The starting design is a 65-residue minibinder that lays two helices against a largely hydrophobic face of its target, a helix-turn-helix transcriptional regulator from Agathobaculum.

Target sequence: MKIKDMISPTVNEGALRDFSQNMQRRRAQLGLTYQDLSNRTGMSKSTLQRYETGAIQNISRNKLEILAKGLNMTVEQLLGCEDYLTASRNEMDVFIEQLSCLGYEVETTAMPESEQIEYLSQGYELEDDGKPDIVWVRNRRDNKCYQMAWDQLHALKDNIYNFADFLMNKAINAAPIIERPENWYPIDTTE

Starting binder sequence: GKLTEQEKEFIKDFFEWFQDILQRMREDYIKHAKDEEDKKKINEHFQRILDAVQSGYEEYIEMNS

Backbone model:
Amino acid sequence: MKIKDMISPTVNEGALRDFSQNMQRRRAQLGLTYQDLSNRTGMSKSTLQRYETGAIQNISRNKLEILAKGLNMTVEQLLGCEDYLTASRNEMDVFIEQLSCLGYEVETTAMPESEQIEYLSQGYELEDDGKPDIVWVRNRRDNKCYQMAWDQLHALKDNIYNFADFLMNKAINAAPIIERPENWYPIDTTE
Amino acid sequence: GKLTEQEKEFIKDFFEWFQDILQRMREDYIKHAKDEEDKKKINEHFQRILDAVQSGYEEYIEMNS
């Protein structure tokens, strides 16, 4: 997997620079030689040099995690994409809270090891970070339960937000254009 | 694409929640209306919006079924 494919397309060129710069800066801060980092990570000195110069643009998630650990930093810090990943995570957290307001409870469970064996035997991969693969959604009103994958929960979020946008456009087009009422609360534009 | 039956159920619940929000807004505006003419205007505005979102919901389900 190319390093740029792990982060937003809008920052691909900058992200490659950030990775090599972040690696170089952190290694210097820790006072590590390439030999020291090689000892920590099990990677050859030449491979580490090639990552730091940008000569290698492919890294597995597992090797990226090993490299970040050897540098005492998170993968997100090493990639320079912490804000993007944080924003995406917060969006899903907000959606799950909105489902609770609609009367749906969401729980996640790690896939049982027996199911993992069968799942892997079919050629699928588990997520590197060990995040749960199984999502349970329960409707509090009738206790019906729905099982889905994380990707299906994301698809549900997208579909509901697309519907909300569609409805908002219908509502706006139906609303008359009128002058703002005198007693309407102002938008806060201070300081 | 095509919505699953489970997705339609979630969308229906979201739509009903949205209608409830609009009705509560209507009630709040009526509560603060100056006179009966103002109440009439408020009711007409919200009814147009409620009718449009009802038609929008029906259209969205039909388009994605």

On the binder's first helix, Phe10, Ile11, Phe14, Phe15 and Phe18 cover a surface that includes target Leu156, Ile160, Phe163 and Leu167. The second helix adds Ile49 and Val53 beside target Ala171, and Tyr57 and Tyr60 against target Phe163. Binder Asp13 and Glu59 form salt bridges with target Arg141 and Lys170, respectively.

All structures here, and all gains, losses and ties, are computed rather than measured. Each candidate carries one mutation in the template, meaning the best binder so far.

Problem: If the alanine 52 to aspartate candidate were built, would it beat the template at binding the target?

Solution: Probably not; it is predicted to fall short. Ala52 only grazes target Lys170 and Ala174, and with aspartate the binder cannot be placed reliably. Despite the nearby lysine, a carboxylate may be too costly to bury here.

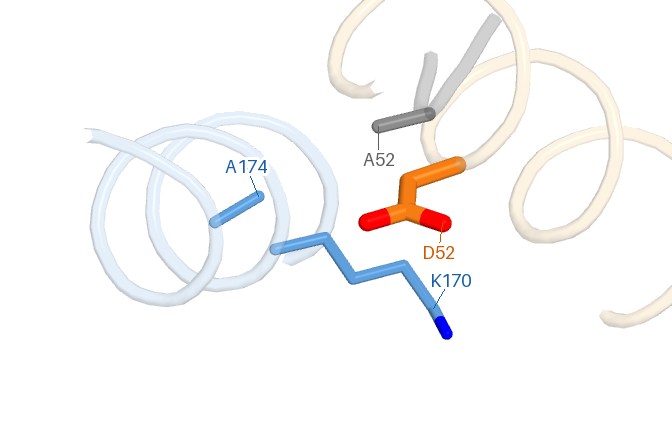
Alanine 52 to aspartate near target Lys170 and Ala174, with the old side chain gray, the new one orange and target residues blue. Only one of the repeated predictions is pictured each time, with dashes for its possible hydrogen bonds; only those that persist from model to model count as bonds in the text.

Problem: True or false: phenylalanine 15 to serine would cost the binder some of its binding.

Solution: True, a loss is predicted. Phe15 rests against target Phe163 and Leu167, while the serine candidate's position is uncertain. A small polar group probably cannot cover that hydrophobic patch.

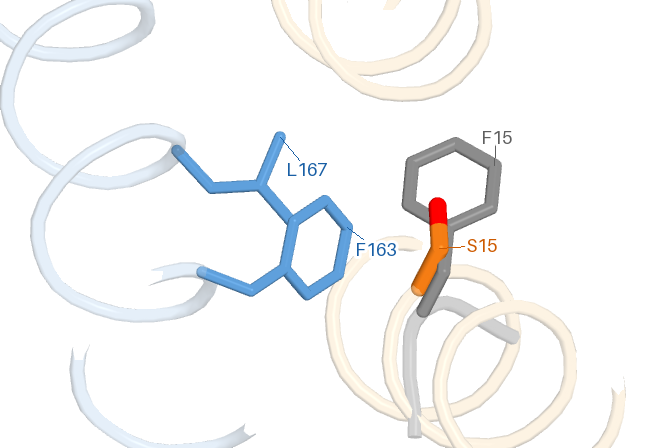
Phenylalanine 15 to serine, with target Phe163 and Leu167.

Problem: True or false: phenylalanine 14 to asparagine makes a weaker binder.

Solution: True, it is modelled as weaker. Phe14 sits among target Leu102, Ile160, Phe163 and Ala164. Asparagine yields no dependable arrangement, plausibly because its amide would give up water for nonpolar neighbours.

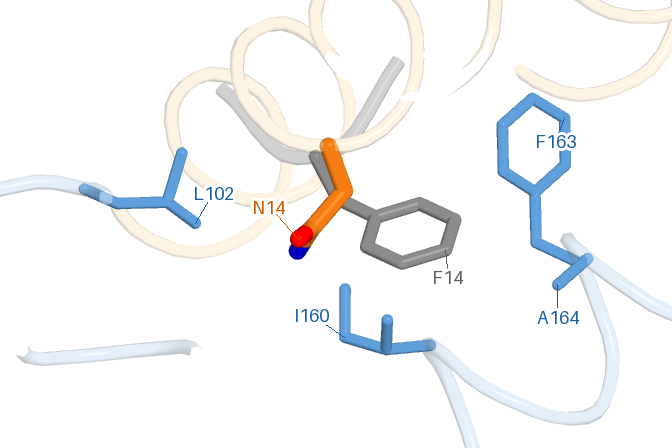
Phenylalanine 14 to asparagine, with target Leu102, Ile160, Phe163 and Ala164.

Problem: Does glutamine 6 to leucine strengthen the binder's hold on the target?

Solution: Yes, predicted binding strengthens, and this candidate becomes the template. Gln6 lies against target Tyr146; leucine keeps that contact and adds Tyr104. A nonpolar side chain seems to suit these aromatic strand residues. Nearby packing also shifts: binder Phe10 trades target Val137 for Ile160, for example, and binder Phe18 gains target Ala171.

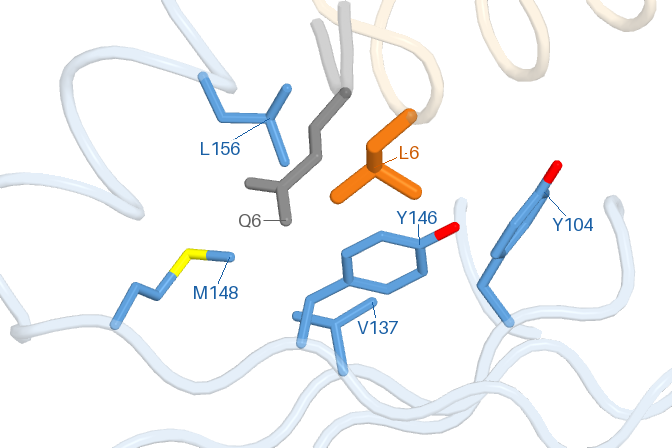
Glutamine 6 to leucine, with target Tyr104, Val137 and Tyr146.

Problem: Relative to the template, would valine 53 to alanine be expected to raise or lower binding?

Solution: Lower it, most likely. Val53 meets target Leu167 and Ala171, and the alanine candidate has no trustworthy placement. Trimming the side chain may leave a gap between binder and target helices.

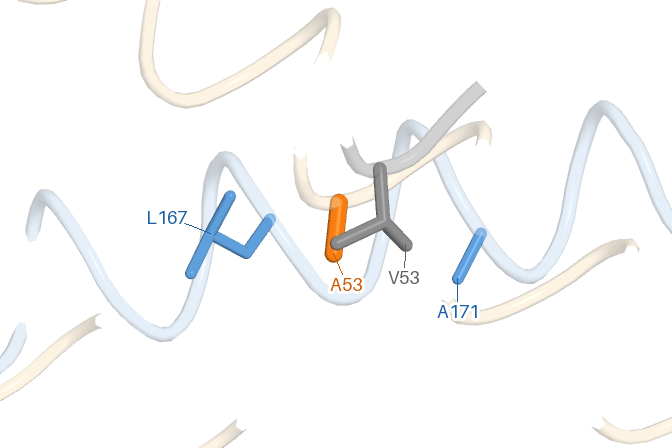
Valine 53 to alanine, with target Leu167 and Ala171.

Problem: Should phenylalanine 15 to isoleucine be considered a gain-of-binding mutation?

Solution: No, it is predicted to lose binding. Without the ring against target Phe163 and Leu167, the complex is again uncertain. Since serine and isoleucine both fall short, hydrophobicity alone seems insufficient, and the ring's reach or flat shape may matter.

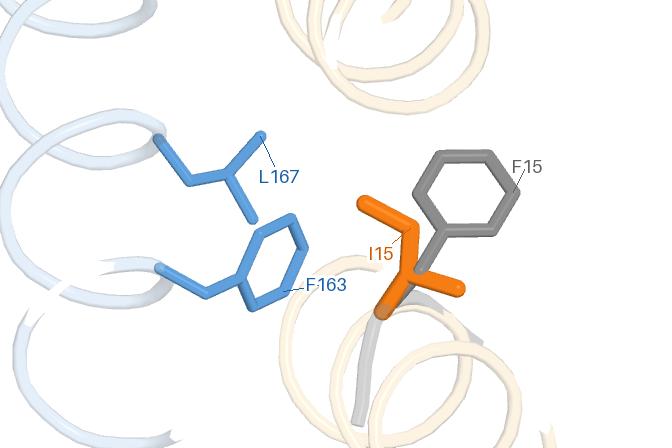
Phenylalanine 15 to isoleucine, with target Phe163 and Leu167.

Problem: Assuming the isoleucine 49 to phenylalanine candidate were made, would it bind better than the template?

Solution: Probably not; it is predicted to fall far short. Ile49 fits against target Ala171, Ala174 and Ala175, whereas phenylalanine gives no convincing fit. These small alanines probably let the binder approach too closely to leave room for a ring.

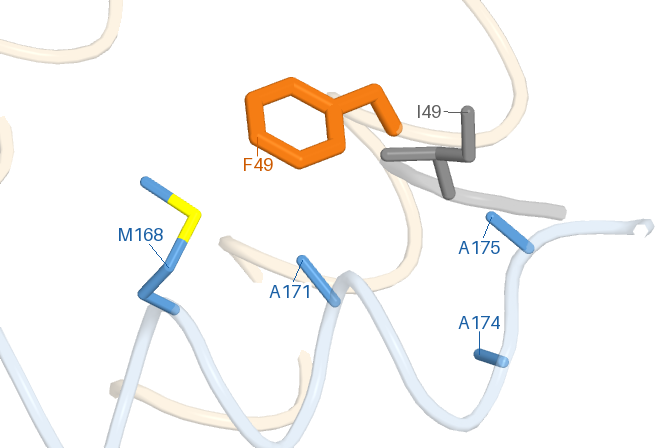
Isoleucine 49 to phenylalanine, with target Met168, Ala171, Ala174 and Ala175.

Problem: True or false: aspartate 13 to alanine would sacrifice some binding.

Solution: False; computed binding is retained, and the template stays. The salt bridge to target Arg141 disappears, alanine only brushes target Leu102, and binder Leu6 loses target Tyr104. The charge pair may add little, perhaps because water competes for both partners.

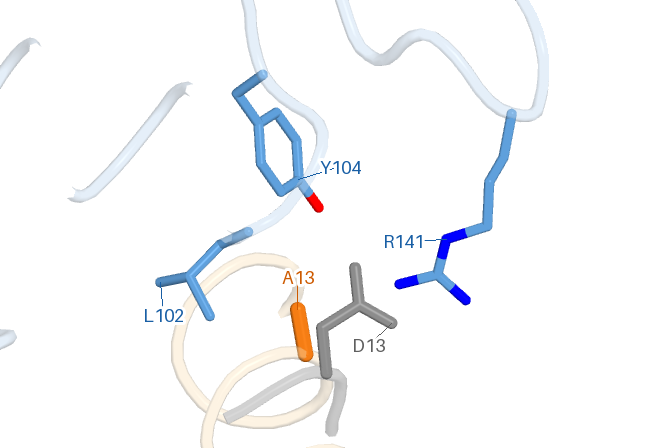
Aspartate 13 to alanine, with target Leu102, Tyr104 and Arg141.

Problem: True or false: leucine 6 to tyrosine weakens the binder.

Solution: False; its predicted binding barely shifts. Tyrosine keeps target Tyr146 but loses Tyr104, while binder Phe10, Asp13 and Phe14 recover their starting contacts. These changes may offset one another, and Leu6 stays.

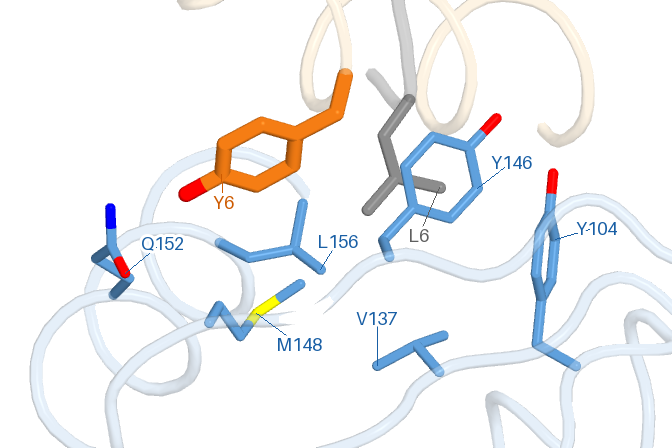
Leucine 6 to tyrosine, with target Tyr104, Tyr146 and their neighbours.

Problem: Does isoleucine 11 to valine tighten the binder's grip?

Solution: No, modelled binding stays roughly level, so the template is unchanged. Both side chains touch target Phe163, and binder Leu6 picks up target Leu156. Isoleucine's extra carbon appears to contribute little.

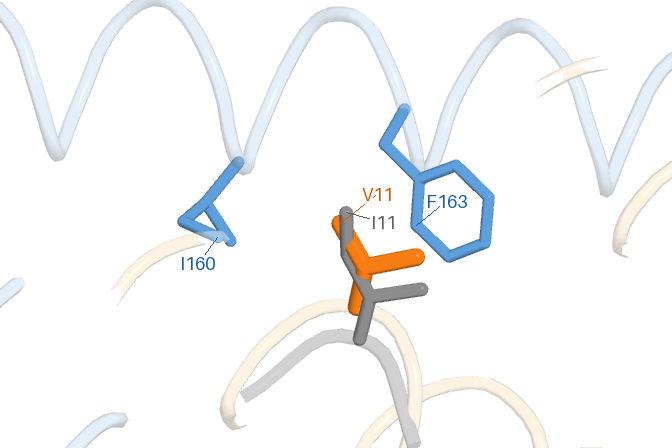
Isoleucine 11 to valine, with target Ile160 and Phe163.

Problem: Compared with the template, should glutamate 9 to aspartate raise or lower binding?

Solution: Neither; binding is expected to stay about the same. Glu9 hydrogen-bonds to target Tyr104 and Asn139 but lies near the like-charged Asp142. The shorter aspartate bonds to target Tyr146 instead, apparently an even trade, and is not adopted.

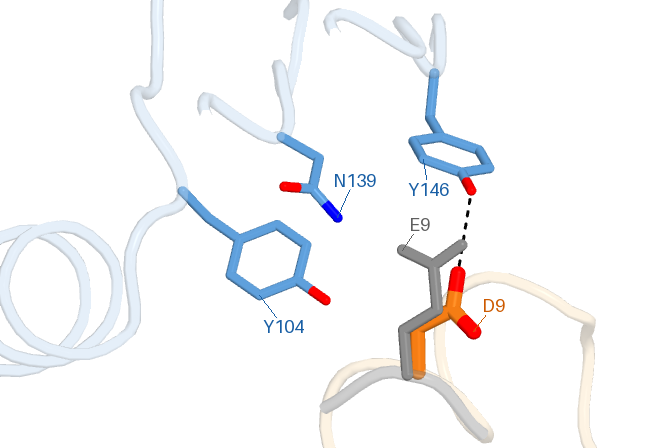
Glutamate 9 to aspartate, with target Tyr104, Asn139 and Tyr146.

Problem: Does isoleucine 11 to methionine count as a gain-of-binding mutation?

Solution: Yes, it gains predicted binding and joins Leu6 in the template. Methionine keeps isoleucine's contact with target Phe163 and also reaches Ile160, while binder Glu9 settles against target Tyr104. The longer, unbranched chain probably fills space that isoleucine leaves open.

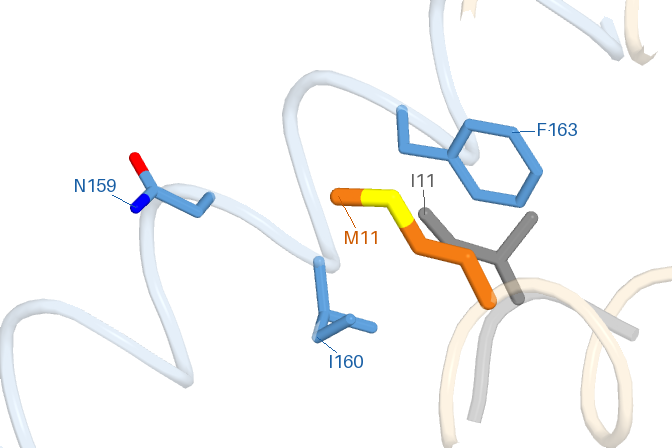
Isoleucine 11 to methionine, with target Asn159, Ile160 and Phe163.

Problem: If built, would the glutamate 59 to histidine candidate bind better than the template?

Solution: Probably not; the two are predicted to be even, and Glu59 stays. Glutamate pairs with target Lys170, while histidine finds no lasting partner on the target. This salt bridge also looks dispensable.

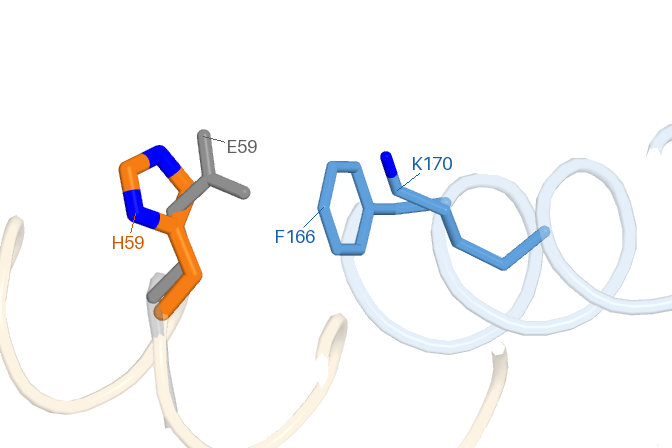
Glutamate 59 to histidine, with target Phe166 and Lys170.

Problem: True or false: aspartate 13 to serine would cost the binder part of its hold.

Solution: False; modelled binding holds steady, and the template is kept. Here Asp13 lies against target Tyr104, hydrogen-bonds to it and pairs with Arg141. Serine merely skims target Leu102 and Arg141. As with alanine, the tie suggests that aspartate's contacts bring little net benefit.

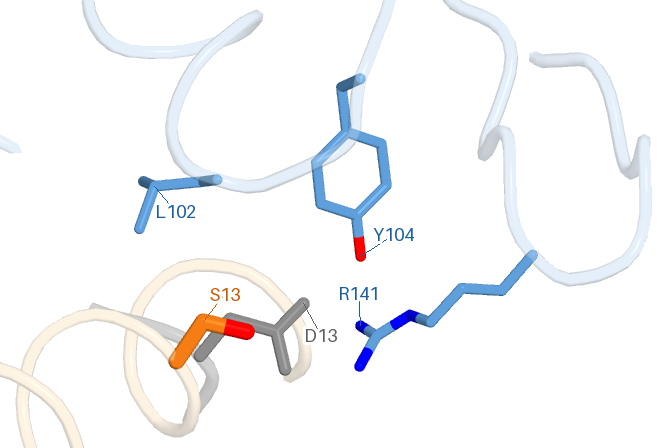
Aspartate 13 to serine, with target Leu102, Tyr104 and Arg141.

Problem: True or false: methionine 11 to phenylalanine gives a weaker binder.

Solution: False; computed binding hardly moves, and Met11 remains. The ring keeps target Ile160 and Phe163 and adds Asn159, while binder Glu9 loses its packing against target Tyr104. Reaching Ile160, as methionine and phenylalanine do but isoleucine and valine do not, may be what counts.

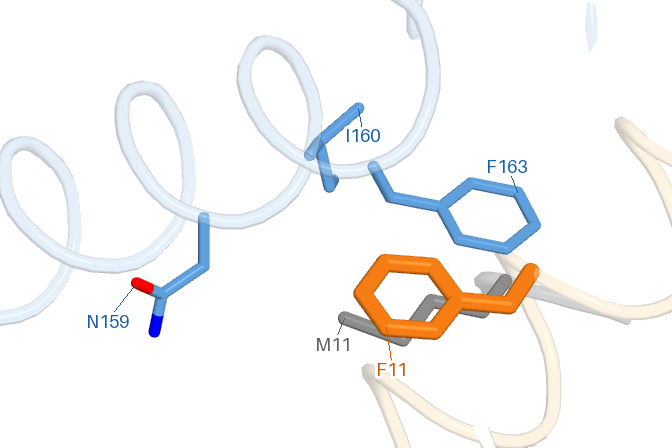
Methionine 11 to phenylalanine, with target Asn159, Ile160 and Phe163.

Problem: Does phenylalanine 10 to arginine strengthen the hold on the target?

Solution: No, predicted binding weakens. Phe10 occupies a pocket of target Leu99, Leu102, Tyr104 and Ile160. Arginine keeps all but Leu99, and farther away binder Val53 loses target Leu167. Placing a charge in such nonpolar surroundings is a likely cost.

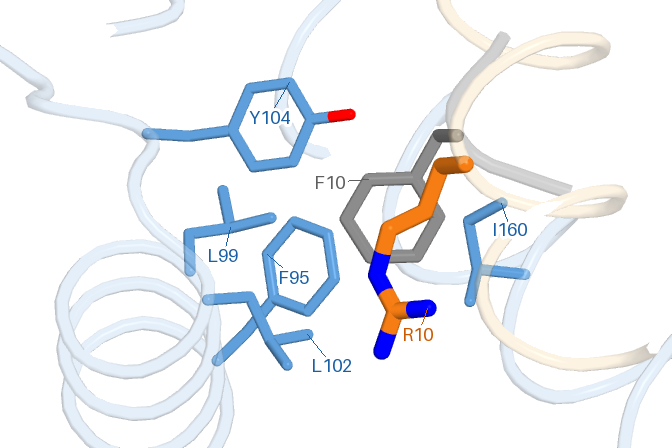
Phenylalanine 10 to arginine, with target Leu99, Leu102, Tyr104 and Ile160.

Problem: Relative to the template, would phenylalanine 10 to isoleucine raise or lower binding?

Solution: Raise it, by a large predicted margin, making this candidate the template. Isoleucine keeps target Leu99, Tyr104 and Ile160 and exchanges Leu102 for Leu156. Binder Glu9 no longer presses against target Tyr104 or sits near the like-charged Asp142. A compact, branched side chain may fit the pocket better, though the contacts alone do not explain so large a gain.

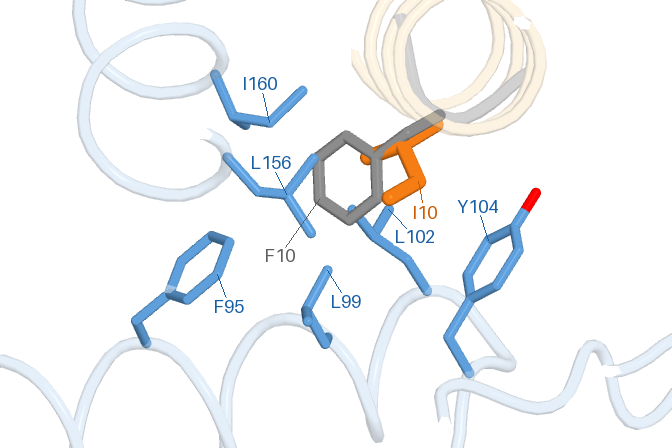
Phenylalanine 10 to isoleucine, with target Leu99, Leu102, Tyr104, Leu156 and Ile160.

Problem: Should isoleucine 49 to threonine be considered a gain-of-binding mutation?

Solution: No, it is predicted to be neutral, and Ile49 stays. Threonine keeps target Ala171 but lets go of Ala174 and Ala175. Given the steep drop with phenylalanine, avoiding bulk seems more important here than touching every alanine.

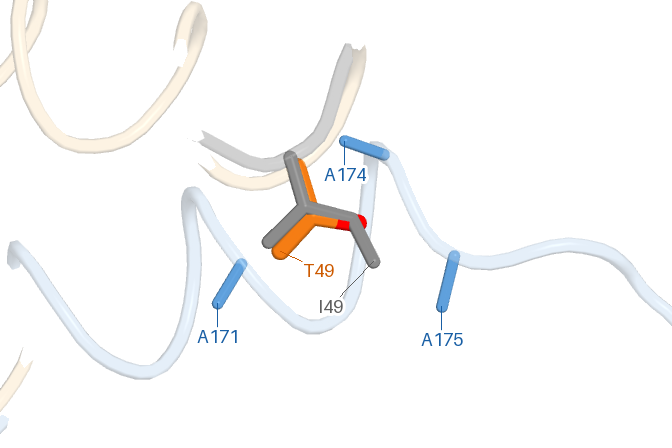
Isoleucine 49 to threonine, with target Ala171, Ala174 and Ala175.

The best design overall combines glutamine 6 to leucine, isoleucine 11 to methionine and phenylalanine 10 to isoleucine. Its interface is modelled with confidence, and it is predicted to bind far better than the starting design.

Final binder sequence: GKLTELEKEIMKDFFEWFQDILQRMREDYIKHAKDEEDKKKINEHFQRILDAVQSGYEEYIEMNS

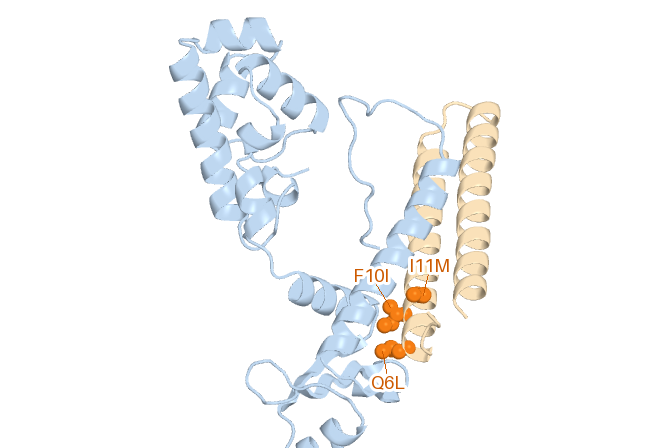
The final complex, with the target pale blue, the binder pale orange and side chains that differ from the start as orange spheres.

Against this target, the predictions favor well-fitted hydrophobic side chains on the binder's first helix. They favor leucine at position 6 against target Tyr104 and Tyr146, with tyrosine doing about as well. Position 10 does best with isoleucine, among target Leu99, Tyr104, Leu156 and Ile160. Position 11 benefits from methionine or phenylalanine, long enough to span target Ile160 and Phe163.

They also favor keeping binder Phe14, Phe15 and Val53 along the target helix that bears Phe163, Leu167 and Ala171, with a modest branched side chain at position 49 and alanine at 52. The polar contacts of binder positions 9, 13 and 59 appear more forgiving, at least when changed singly. The changes to avoid, by these predictions, are arginine at 10, aspartate at 52, smaller replacements for the rings at 14 and 15, a shortened side chain at 53 and, above all, a bulky ring at 49.